# Shaping a nanobody against Immunity protein 7

The target is the bacterial Immunity protein 7: MHTPSARSVPESLDPGNPVREAVLQAAVARLDEYFGDRVQVAVEQLNRVGDWVFLHGRMHGAEGGRPYYAGTIYETRRHDGVMSDVYAVLLKKSEAGRPDDARSWRLSDYAIGPTDVTWLEWPDRHQAPPAVFGF

The starting binder is a nanobody: QVQLVESGGGLVQAGGSLRLSCGASGTTSSIRYMGWYRQASGKQRELVASISSGGTIYYADSVKGRFTISRDNAKNTVYLQMNSLKPEDTAVYYCKAIALEGGRYVAYWGQGTQVTVSS

Modelled complex:
Amino acid sequence: MHTPSARSVPESLDPGNPVREAVLQAAVARLDEYFGDRVQVAVEQLNRVGDWVFLHGRMHGAEGGRPYYAGTIYETRRHDGVMSDVYAVLLKKSEAGRPDDARSWRLSDYAIGPTDVTWLEWPDRHQAPPAVFGF
Amino acid sequence: QVQLVESGGGLVQAGGSLRLSCGASGTTSSIRYMGWYRQASGKQRELVASISSGGTIYYADSVKGRFTISRDNAKNTVYLQMNSLKPEDTAVYYCKAIALEGGRYVAYWGQGTQVTVSS
């Protein structure tokens, strides 16, 4: 019988954790390039294993506002029903970086609006621990 | 449960082409991912190309522009069209599927098919 080490168990980055704020800042910056300040992300999963963080969340617009995707290259995909509200991100901390500093976290991969679990191959693609994805 | 059978491997001269097929059977509606991997002698198995159930495609940098992955959902078959083959592409090619079974993701592998590219 083999007992996995404590490092194989993902840590959920809950509200109030300063690492959470840093990784969310880094993760959302990519969305700003596509949607500006019109998009917000509701976090469903934010887990850390070592220097790796995986975010699974849902994009939404401001209350009472236009849809976040309006006027962007994604509007047609949304209209055609081939885009979800999912945002998935894999982040890697630099070896020397502080975990509570957003600049320490590099965006290794992301998926905007996938209609399935497109991050299933990310462990193989990035040599990332499967556990950070909940695998 | 899912079973995967690869075919289409063989010997080809550099610059040539091959098309690999991976047929899936069993509980194929549960499949969420299919991908092609390769393992050259003495090396680690590496991801070559993949396609998700939603149609998202990935290629390794070493094969971009030369290899094309495609899927026929009616046949539960994934293809890898390999063009402009190089001796460095010589490897056993494996098909992998990931299925959602009972709330868990389960990986299935084919037996592999040899591709040999002669100079």
């Amino acid at each position: 019988m083999h007992t996995p080490s404590a490092r194989s168990v993902p840590e959920s980055l809950d509200p109030g954790n300063p690492v959470r704020e840093a990784v969310l800042q880094a993760a959302v910056a990519r969305l700003d390039e596509y949607f500006g300040d019109r998009v917000q992300v509701a976090v469903e999963q934010l887990n850390r294993v070592g220097d790796w963080v995986f975010l699974h969340g849902r994009m939404h617009g401001a209350e009472g506002g236009r849809p976040y995707y309006a006027g962007t290259i994604y509007e047609t995909r949304r209209h055609d029903g081939v885009m979800s509200d999912v945002y998935a991100v894999l982040l890697k901390k630099s070896e020397a970086g502080r975990p509570d500093d957003a600049r320490s976290w590099r965006l290794s991969d992301y998926a905007i609006g996938p209609t399935d679990v497109t991050w299933l191959e990310w462990p193989d693609r990035h040599q990332a621990p499967p556990a950070v994805f909940g695998f | 449960q899912v079973q995967l059978v690869e075919s289409g491997g063989g010997l080809v001269q550099a610059g040539g082409s091959l098309r690999l097929s991976c047929g899936a059977s069993g509980t194929t509606s549960s499949i969420r991912y299919m991908g092609w991997y390769r393992q050259a002698s003495g090396k680690q198995r590496e991801l070559v190309a993949s396609i998700s159930s939603g149609g998202t495609i990935y290629y390794a940098d070493s094969v971009k522009g030369r290899f094309t992955i495609s899927r026929d959902n009616a046949k539960n078959t994934v293809y890898l069209q390999m063009n402009s083959l190089k001796p460095e592409d010589t490897a056993v090619y494996y098909c992998k599927a990931i299925a959602l079974e009972g709330g868990r993701y389960v990986a299935y592998w084919g037996q592999g098919t040899q591709v040999t590219v002669s100079s």

Residues are numbered sequentially along each chain, without an antibody numbering scheme. The target site combines loop residues (Thr115, Asp116, Val117, Phe135) with helical ones (Thr118, Leu120, Glu121, Asp124, Arg125). The nanobody meets it with all three binding loops, CDR1 to CDR3, and part of its framework.

Every structure and outcome here is computed, not measured in an experiment. All mutations are in the binder, and each variant is built on and compared with the template, the best design so far.

## The CDR2 loop and Asp116

Problem: Which way does predicted affinity move with Gly54Leu?

Solution: Sharply downward. In the template, the backbone of CDR2's Gly54 hydrogen-bonds to the target's Asp116. With leucine, no reliable binding pose emerges. The loop, with its present sequence, may need glycine's flexibility or small size.

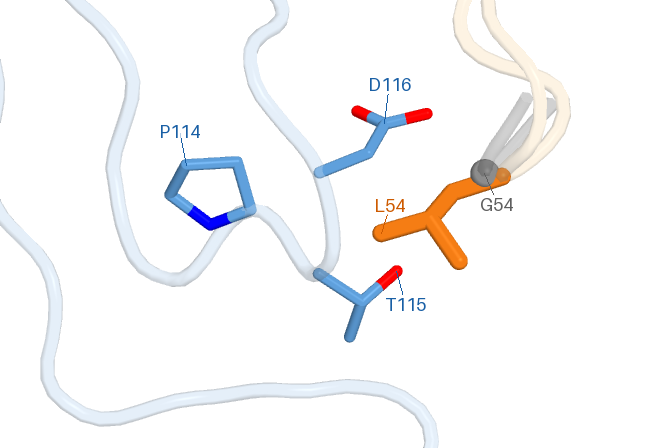
Gly54Leu overlaid on the template's pose near Pro114, Thr115 and Asp116, with the old side chain in gray, the new one in orange and target residues in blue. Only one of the repeated predictions is pictured each time, with dashes for its possible hydrogen bonds; only those that persist from model to model count as bonds in the text.

Problem: Does Ser52Asn + Ser53Arg make the modelled association less stable?

Solution: No, predicted stability is about the same. Position 52 trades its hydrogen bond to the target's Asp116 for one to the Val117 backbone, plausibly an even exchange. Arg53, like the serine, only grazes Asp116. The template stays.

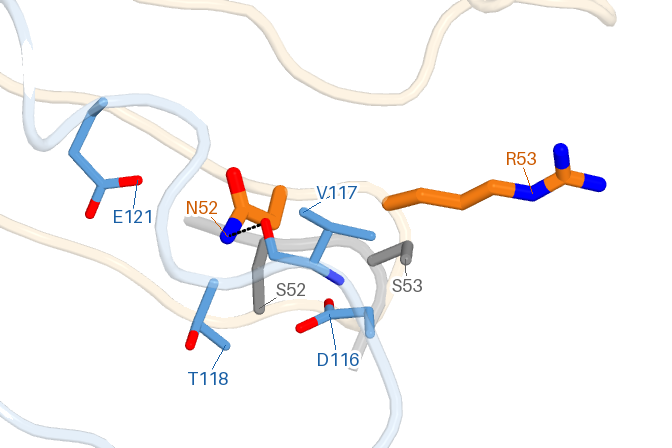
Ser52Asn + Ser53Arg beside the target's Asp116, Val117, Thr118 and Glu121.

## The surface around Leu120

Problem: Is Tyr105Gln expected to strengthen, weaken or preserve binding?

Solution: Weaken it greatly, by this estimate. CDR3's Tyr105 rests against the target's Leu120 and Phe135, and with glutamine the complex cannot be placed confidently. A polar amide is probably a poor substitute for a broad ring on this hydrophobic patch.

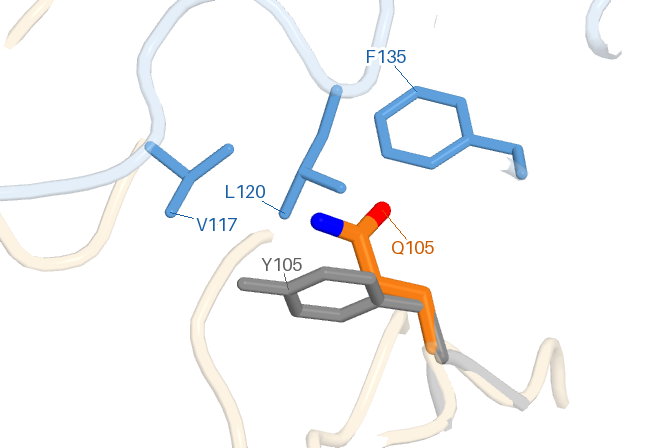
Tyr105Gln overlaid on the template's pose near the target's Val117, Leu120 and Phe135.

Problem: Is the Tyr33Arg + Ser50Thr variant predicted to bind more strongly?

Solution: No, it appears to bind far more weakly. CDR1's Tyr33 lies against the target's Leu120 and Glu121, while CDR2's Ser50 just reaches Glu121. The variant has no dependable pose. Losing the ring may matter, but the two mutations cannot be separated.

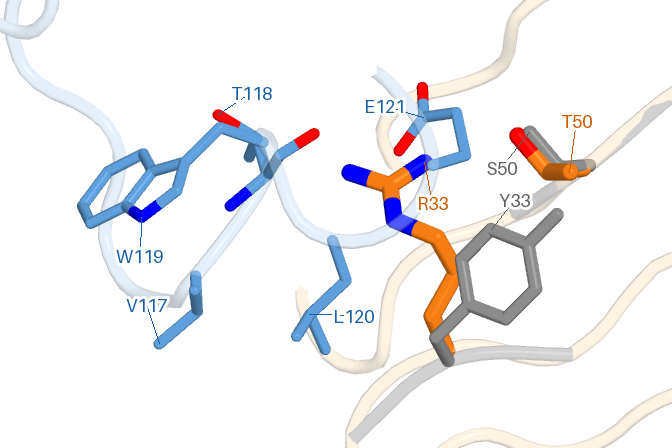
Tyr33Arg + Ser50Thr overlaid on the template's pose near target residues Val117 through Glu121.

## CDR2 and neighboring CDR1

Problem: Does Gly54Lys + Thr56Asn bind more tightly than the template in the model?

Solution: No, predicted binding is much weaker, and the pose becomes uncertain. The mutations alter both the residue whose backbone holds the target's Asp116 and the threonine that sits against Thr118. Either could be responsible.

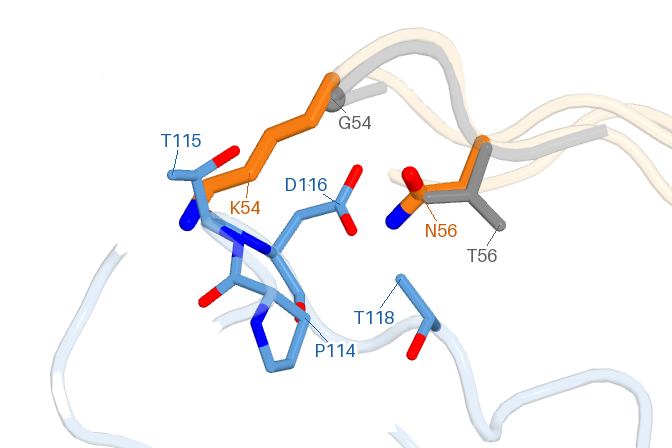
Gly54Lys + Thr56Asn overlaid on the template's pose near the target's Thr115, Asp116 and Thr118.

Problem: In which direction does Arg32Gln shift computed affinity?

Solution: Upward, and this variant becomes the template. The mutation removes a positive charge from CDR1, but both side chains only brush the target's Leu120, so the contacts do not explain the gain.

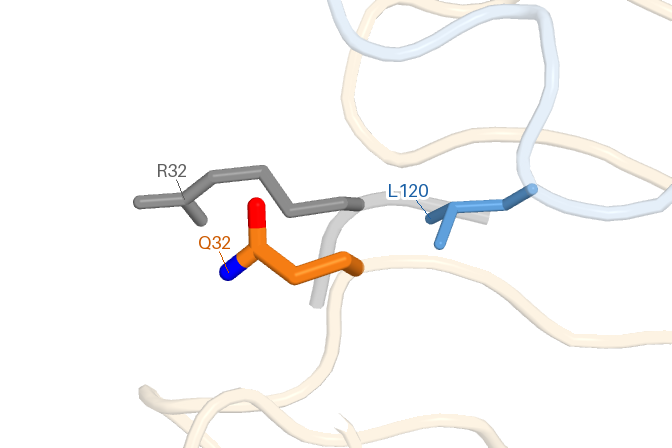
Arg32Gln near the target's Leu120.

Problem: Is Ser52Gly + Ser53Ala predicted to destabilize the complex?

Solution: No, the modelled association becomes more stable, and both mutations carry forward. Position 52 gives up its hydrogen bond to the target's Asp116, but the backbones of Ala53, Gly55 and Thr56 now bond to that aspartate. Ser50 gains a hydrogen bond to the target's Glu121, while Tyr33 leaves Leu120.

The smaller side chains may let CDR2 settle around Asp116. Backbone NH groups are natural partners for a carboxylate.

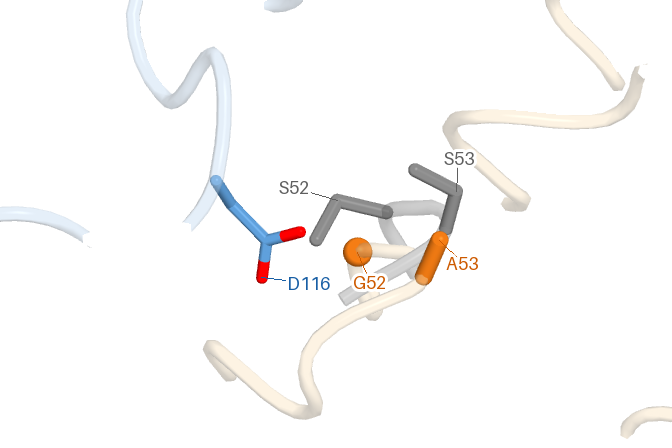
Ser52Gly + Ser53Ala beside the target's Asp116.

## From Thr115 across to Phe135

Problem: What is the best estimate for Tyr33His + Tyr105Val: stronger, weaker or preserved binding?

Solution: Much weaker, by this estimate, with no trustworthy pose. The variant shrinks the ring that meets the target's Glu121 and removes the one covering Leu120 and Phe135. This echoes Tyr105Gln, though His33 may contribute too.

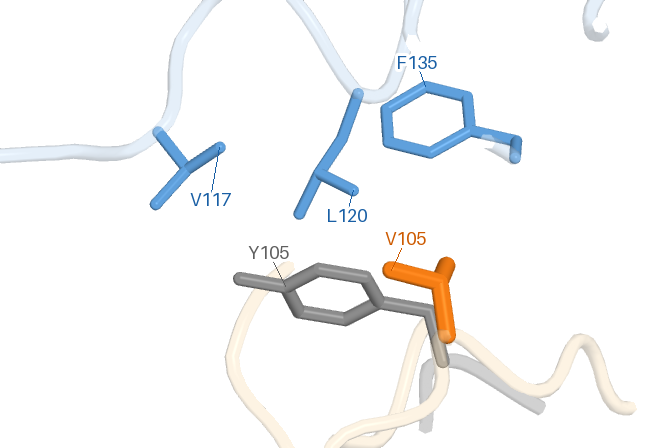
Tyr105Val overlaid on the template's pose near the target's Val117, Leu120 and Phe135.

Problem: Is Gly54Arg + Ile98Tyr predicted to bind more strongly?

Solution: No, it appears comparable, so the template stays. Arg54 keeps the backbone bond to the target's Asp116 and leans on Thr115 and Asp116. In CDR3, Tyr98 retains isoleucine's contact with the target's Leu120 and hydrogen-bonds to its backbone. Tyr33 picks up Asp116, Val117 and Thr118, while Tyr58 loses contact with Glu121.

The added contacts bring no net predicted gain. Still, position 54 now accepts a large residue, perhaps because of the remodelled loop.

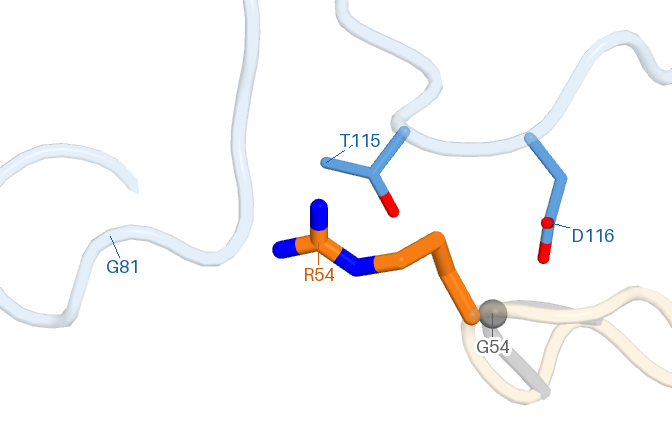
Gly54Arg near the target's Gly81, Thr115 and Asp116.

Problem: Does Gly52Phe + Gly54Ala give tighter computed binding than the template?

Solution: Yes, it is predicted to bind more tightly and becomes the new template. Where Gly52 hardly reached the target's Asp116, Phe52 spreads across Asp116, Val117, Thr118 and Glu121. Ala54 touches Thr115 while keeping the backbone bond to Asp116, and Tyr33 gains a hydrogen bond to Glu121.

The ring plausibly fills space that glycine left empty, although neither mutation is tested alone.

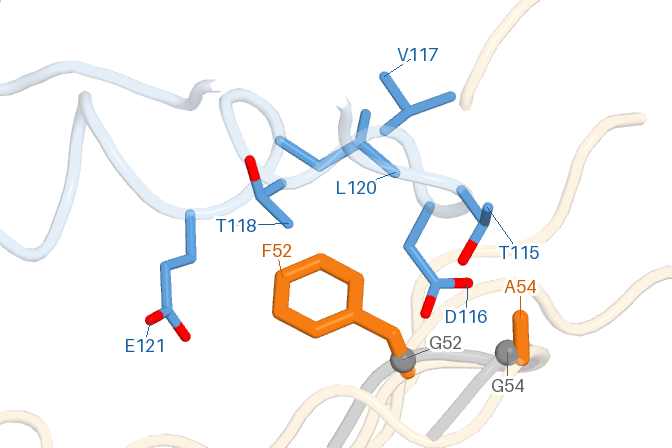
Gly52Phe + Gly54Ala against the target's Thr115, Asp116, Val117, Thr118 and Glu121.

## Side chains facing the helical surface

Problem: Where does predicted affinity go with Tyr58Leu + Tyr105Ala?

Solution: Steeply downward, leaving no convincing pose. CDR2's Tyr58 lies along the target's Glu121 and Arg125, and Tyr105 covers Leu120 and Phe135. Both rings go at once, so this variant cannot establish how much Tyr58 matters.

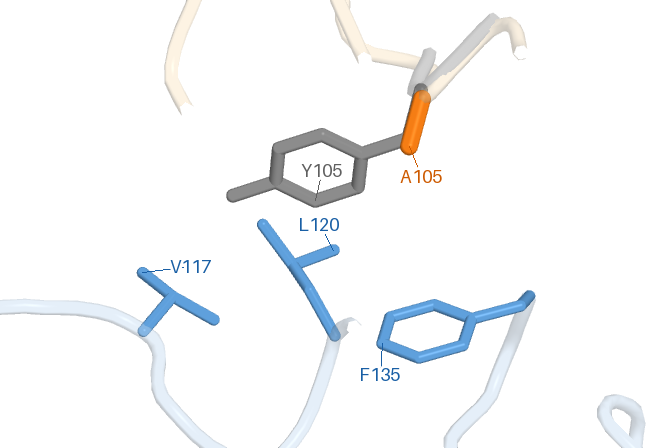
Tyr105Ala overlaid on the template's pose near the target's Val117, Leu120 and Phe135.

Problem: Does Tyr105Arg make the computed association less stable?

Solution: Yes, it is predicted to be less stable. Arginine still reaches the target's Leu120 and Phe135, and adds contact with Pro123, a hydrogen bond to the Leu120 backbone and a salt bridge to Asp124. The binder's Gln32 also settles against Leu120.

Arginine's long chain may partly replace the ring, which would explain a milder loss than with glutamine. Even so, its polar bonds apparently do not make up for aromatic packing.

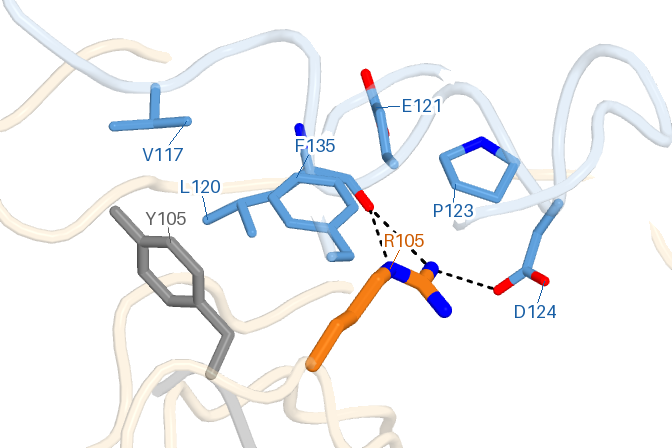
Tyr105Arg among the target's Leu120, Pro123, Asp124 and Phe135.

Problem: Should we expect Phe52Ile + Ile98Gln to strengthen, weaken or preserve binding?

Solution: Weaken it severely, by this estimate, and the pose is no longer well defined. A branched side chain replaces the flat ring spanning the target's Asp116 to Thr118 and Glu121, and a polar one replaces the isoleucine against Leu120. Either change could spoil the fit.

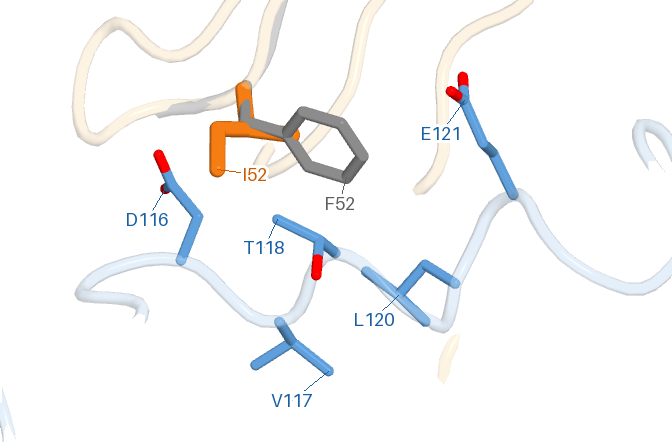
Phe52Ile overlaid on the template's pose near the target's Asp116, Val117, Thr118 and Glu121.

## Position 54, CDR1 and the edge of CDR3

Problem: Is Ala54Leu + Ala107Pro predicted to bind more strongly?

Solution: No, it appears comparable and is not kept. Leu54 preserves the Thr115 contact and the backbone bond to the target's Asp116, and also presses against that aspartate. CDR3's position 107 makes no lasting target contact with either residue.

Leucine at 54 was very costly in the starting design, so its effect seems to depend on the surrounding sequence.

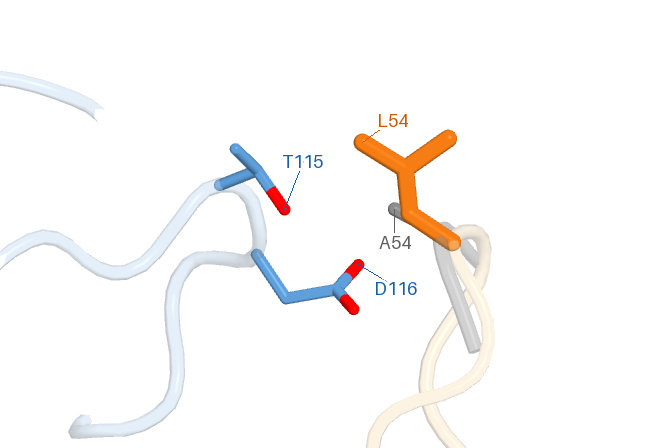
Ala54Leu beside the target's Thr115 and Asp116.

Problem: Does Ala54Leu + Arg104Lys bind more tightly than the template in the model?

Solution: No, predicted binding is essentially unchanged, and the template stays. Leu54 makes the same contacts with the target's Thr115 and Asp116, while neither residue at CDR3's position 104 steadily engages the target. Extra bulk at 54 again seems to add little.

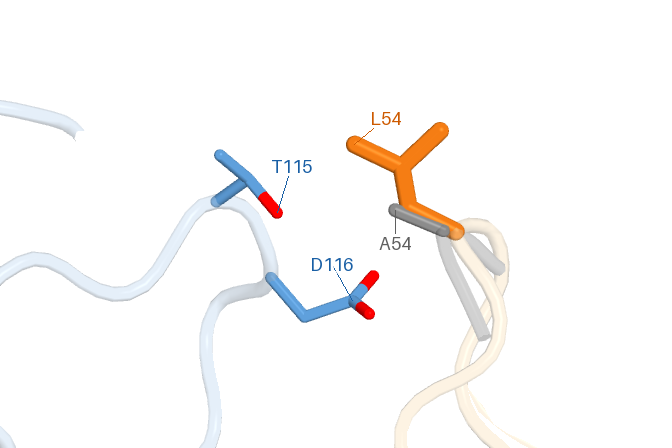
Ala54Leu next to the target's Thr115 and Asp116.

Problem: Which way does Tyr33Arg + Ala54Ser move expected affinity?

Solution: Far downward. Arg33 stays against the target's Glu121 and replaces tyrosine's hydrogen bond with a salt bridge. Ser54 hydrogen-bonds to Asp116, but the Thr115 contact goes, as do the backbone bonds from positions 53 through 56 to Asp116.

Dismantling that cradle probably outweighs the new charge pair, though either mutation could be the trigger.

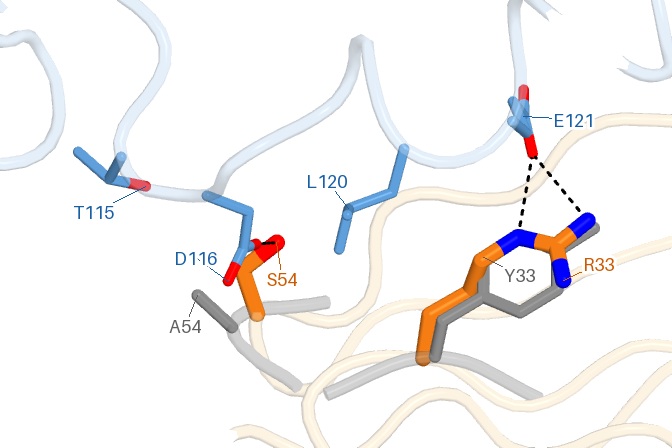
Tyr33Arg + Ala54Ser near the target's Thr115, Asp116, Leu120 and Glu121.

Problem: Does Arg104Lys alone make the modelled complex less stable?

Solution: No, predicted stability is about the same, and the template is retained. The swap preserves positive charge at a position with no consistent target contact.

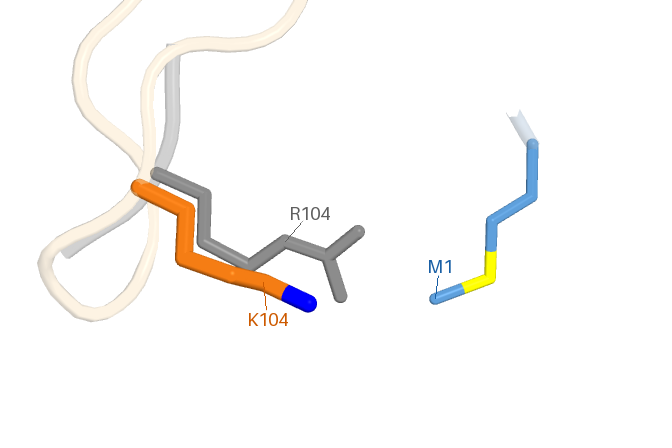
Arg104Lys shown with the target's Met1.

## What the target wants

The best design carries Arg32Gln + Ser52Phe + Ser53Ala + Gly54Ala relative to the start. It has a confidently modelled interface and is predicted to bind far better.

Its sequence is: QVQLVESGGGLVQAGGSLRLSCGASGTTSSIQYMGWYRQASGKQRELVASIFAAGTIYYADSVKGRFTISRDNAKNTVYLQMNSLKPEDTAVYYCKAIALEGGRYVAYWGQGTQVTVSS

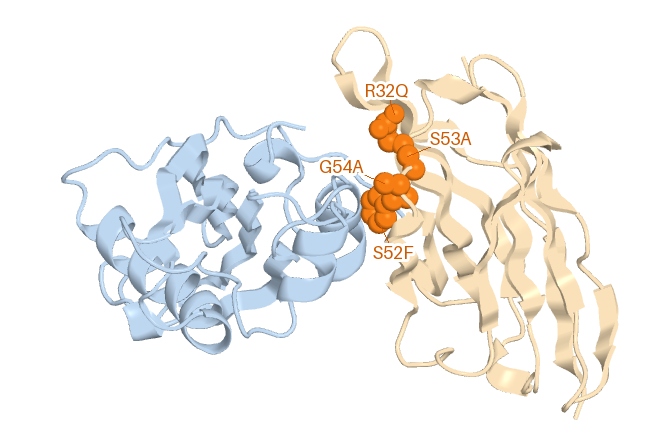
The final complex, with the target in pale blue, the binder in pale orange and side chains that differ from the start as orange spheres.

The predictions favor a CDR2 loop whose backbone, from Ala53 through Thr56, cradles the target's Asp116, with Phe52 lying across the adjacent surface. Alanine suffices at 54, and larger residues are tolerated there only in the remodelled loop.

At the target's Leu120 and Phe135, they favor the aromatic Tyr105, with a hydrophobic or aromatic neighbor at 98. Nearby, the neutral Gln32 is preferred to arginine.

The target's Glu121 takes hydrogen bonds from Tyr33 and Ser50 and packing from Tyr58 and framework Leu47. Its Asp124 pairs with the binder's Lys96 and Tyr37. Leu47, Lys96 and Tyr37 are never varied, so their importance is inferred from contacts alone.

The predictions argue against replacing Tyr105, disturbing the Asp116 cradle or trading interface rings for salt bridges. Every variant that replaces Tyr33, Phe52 or Tyr58 also fares poorly, though always alongside a second mutation.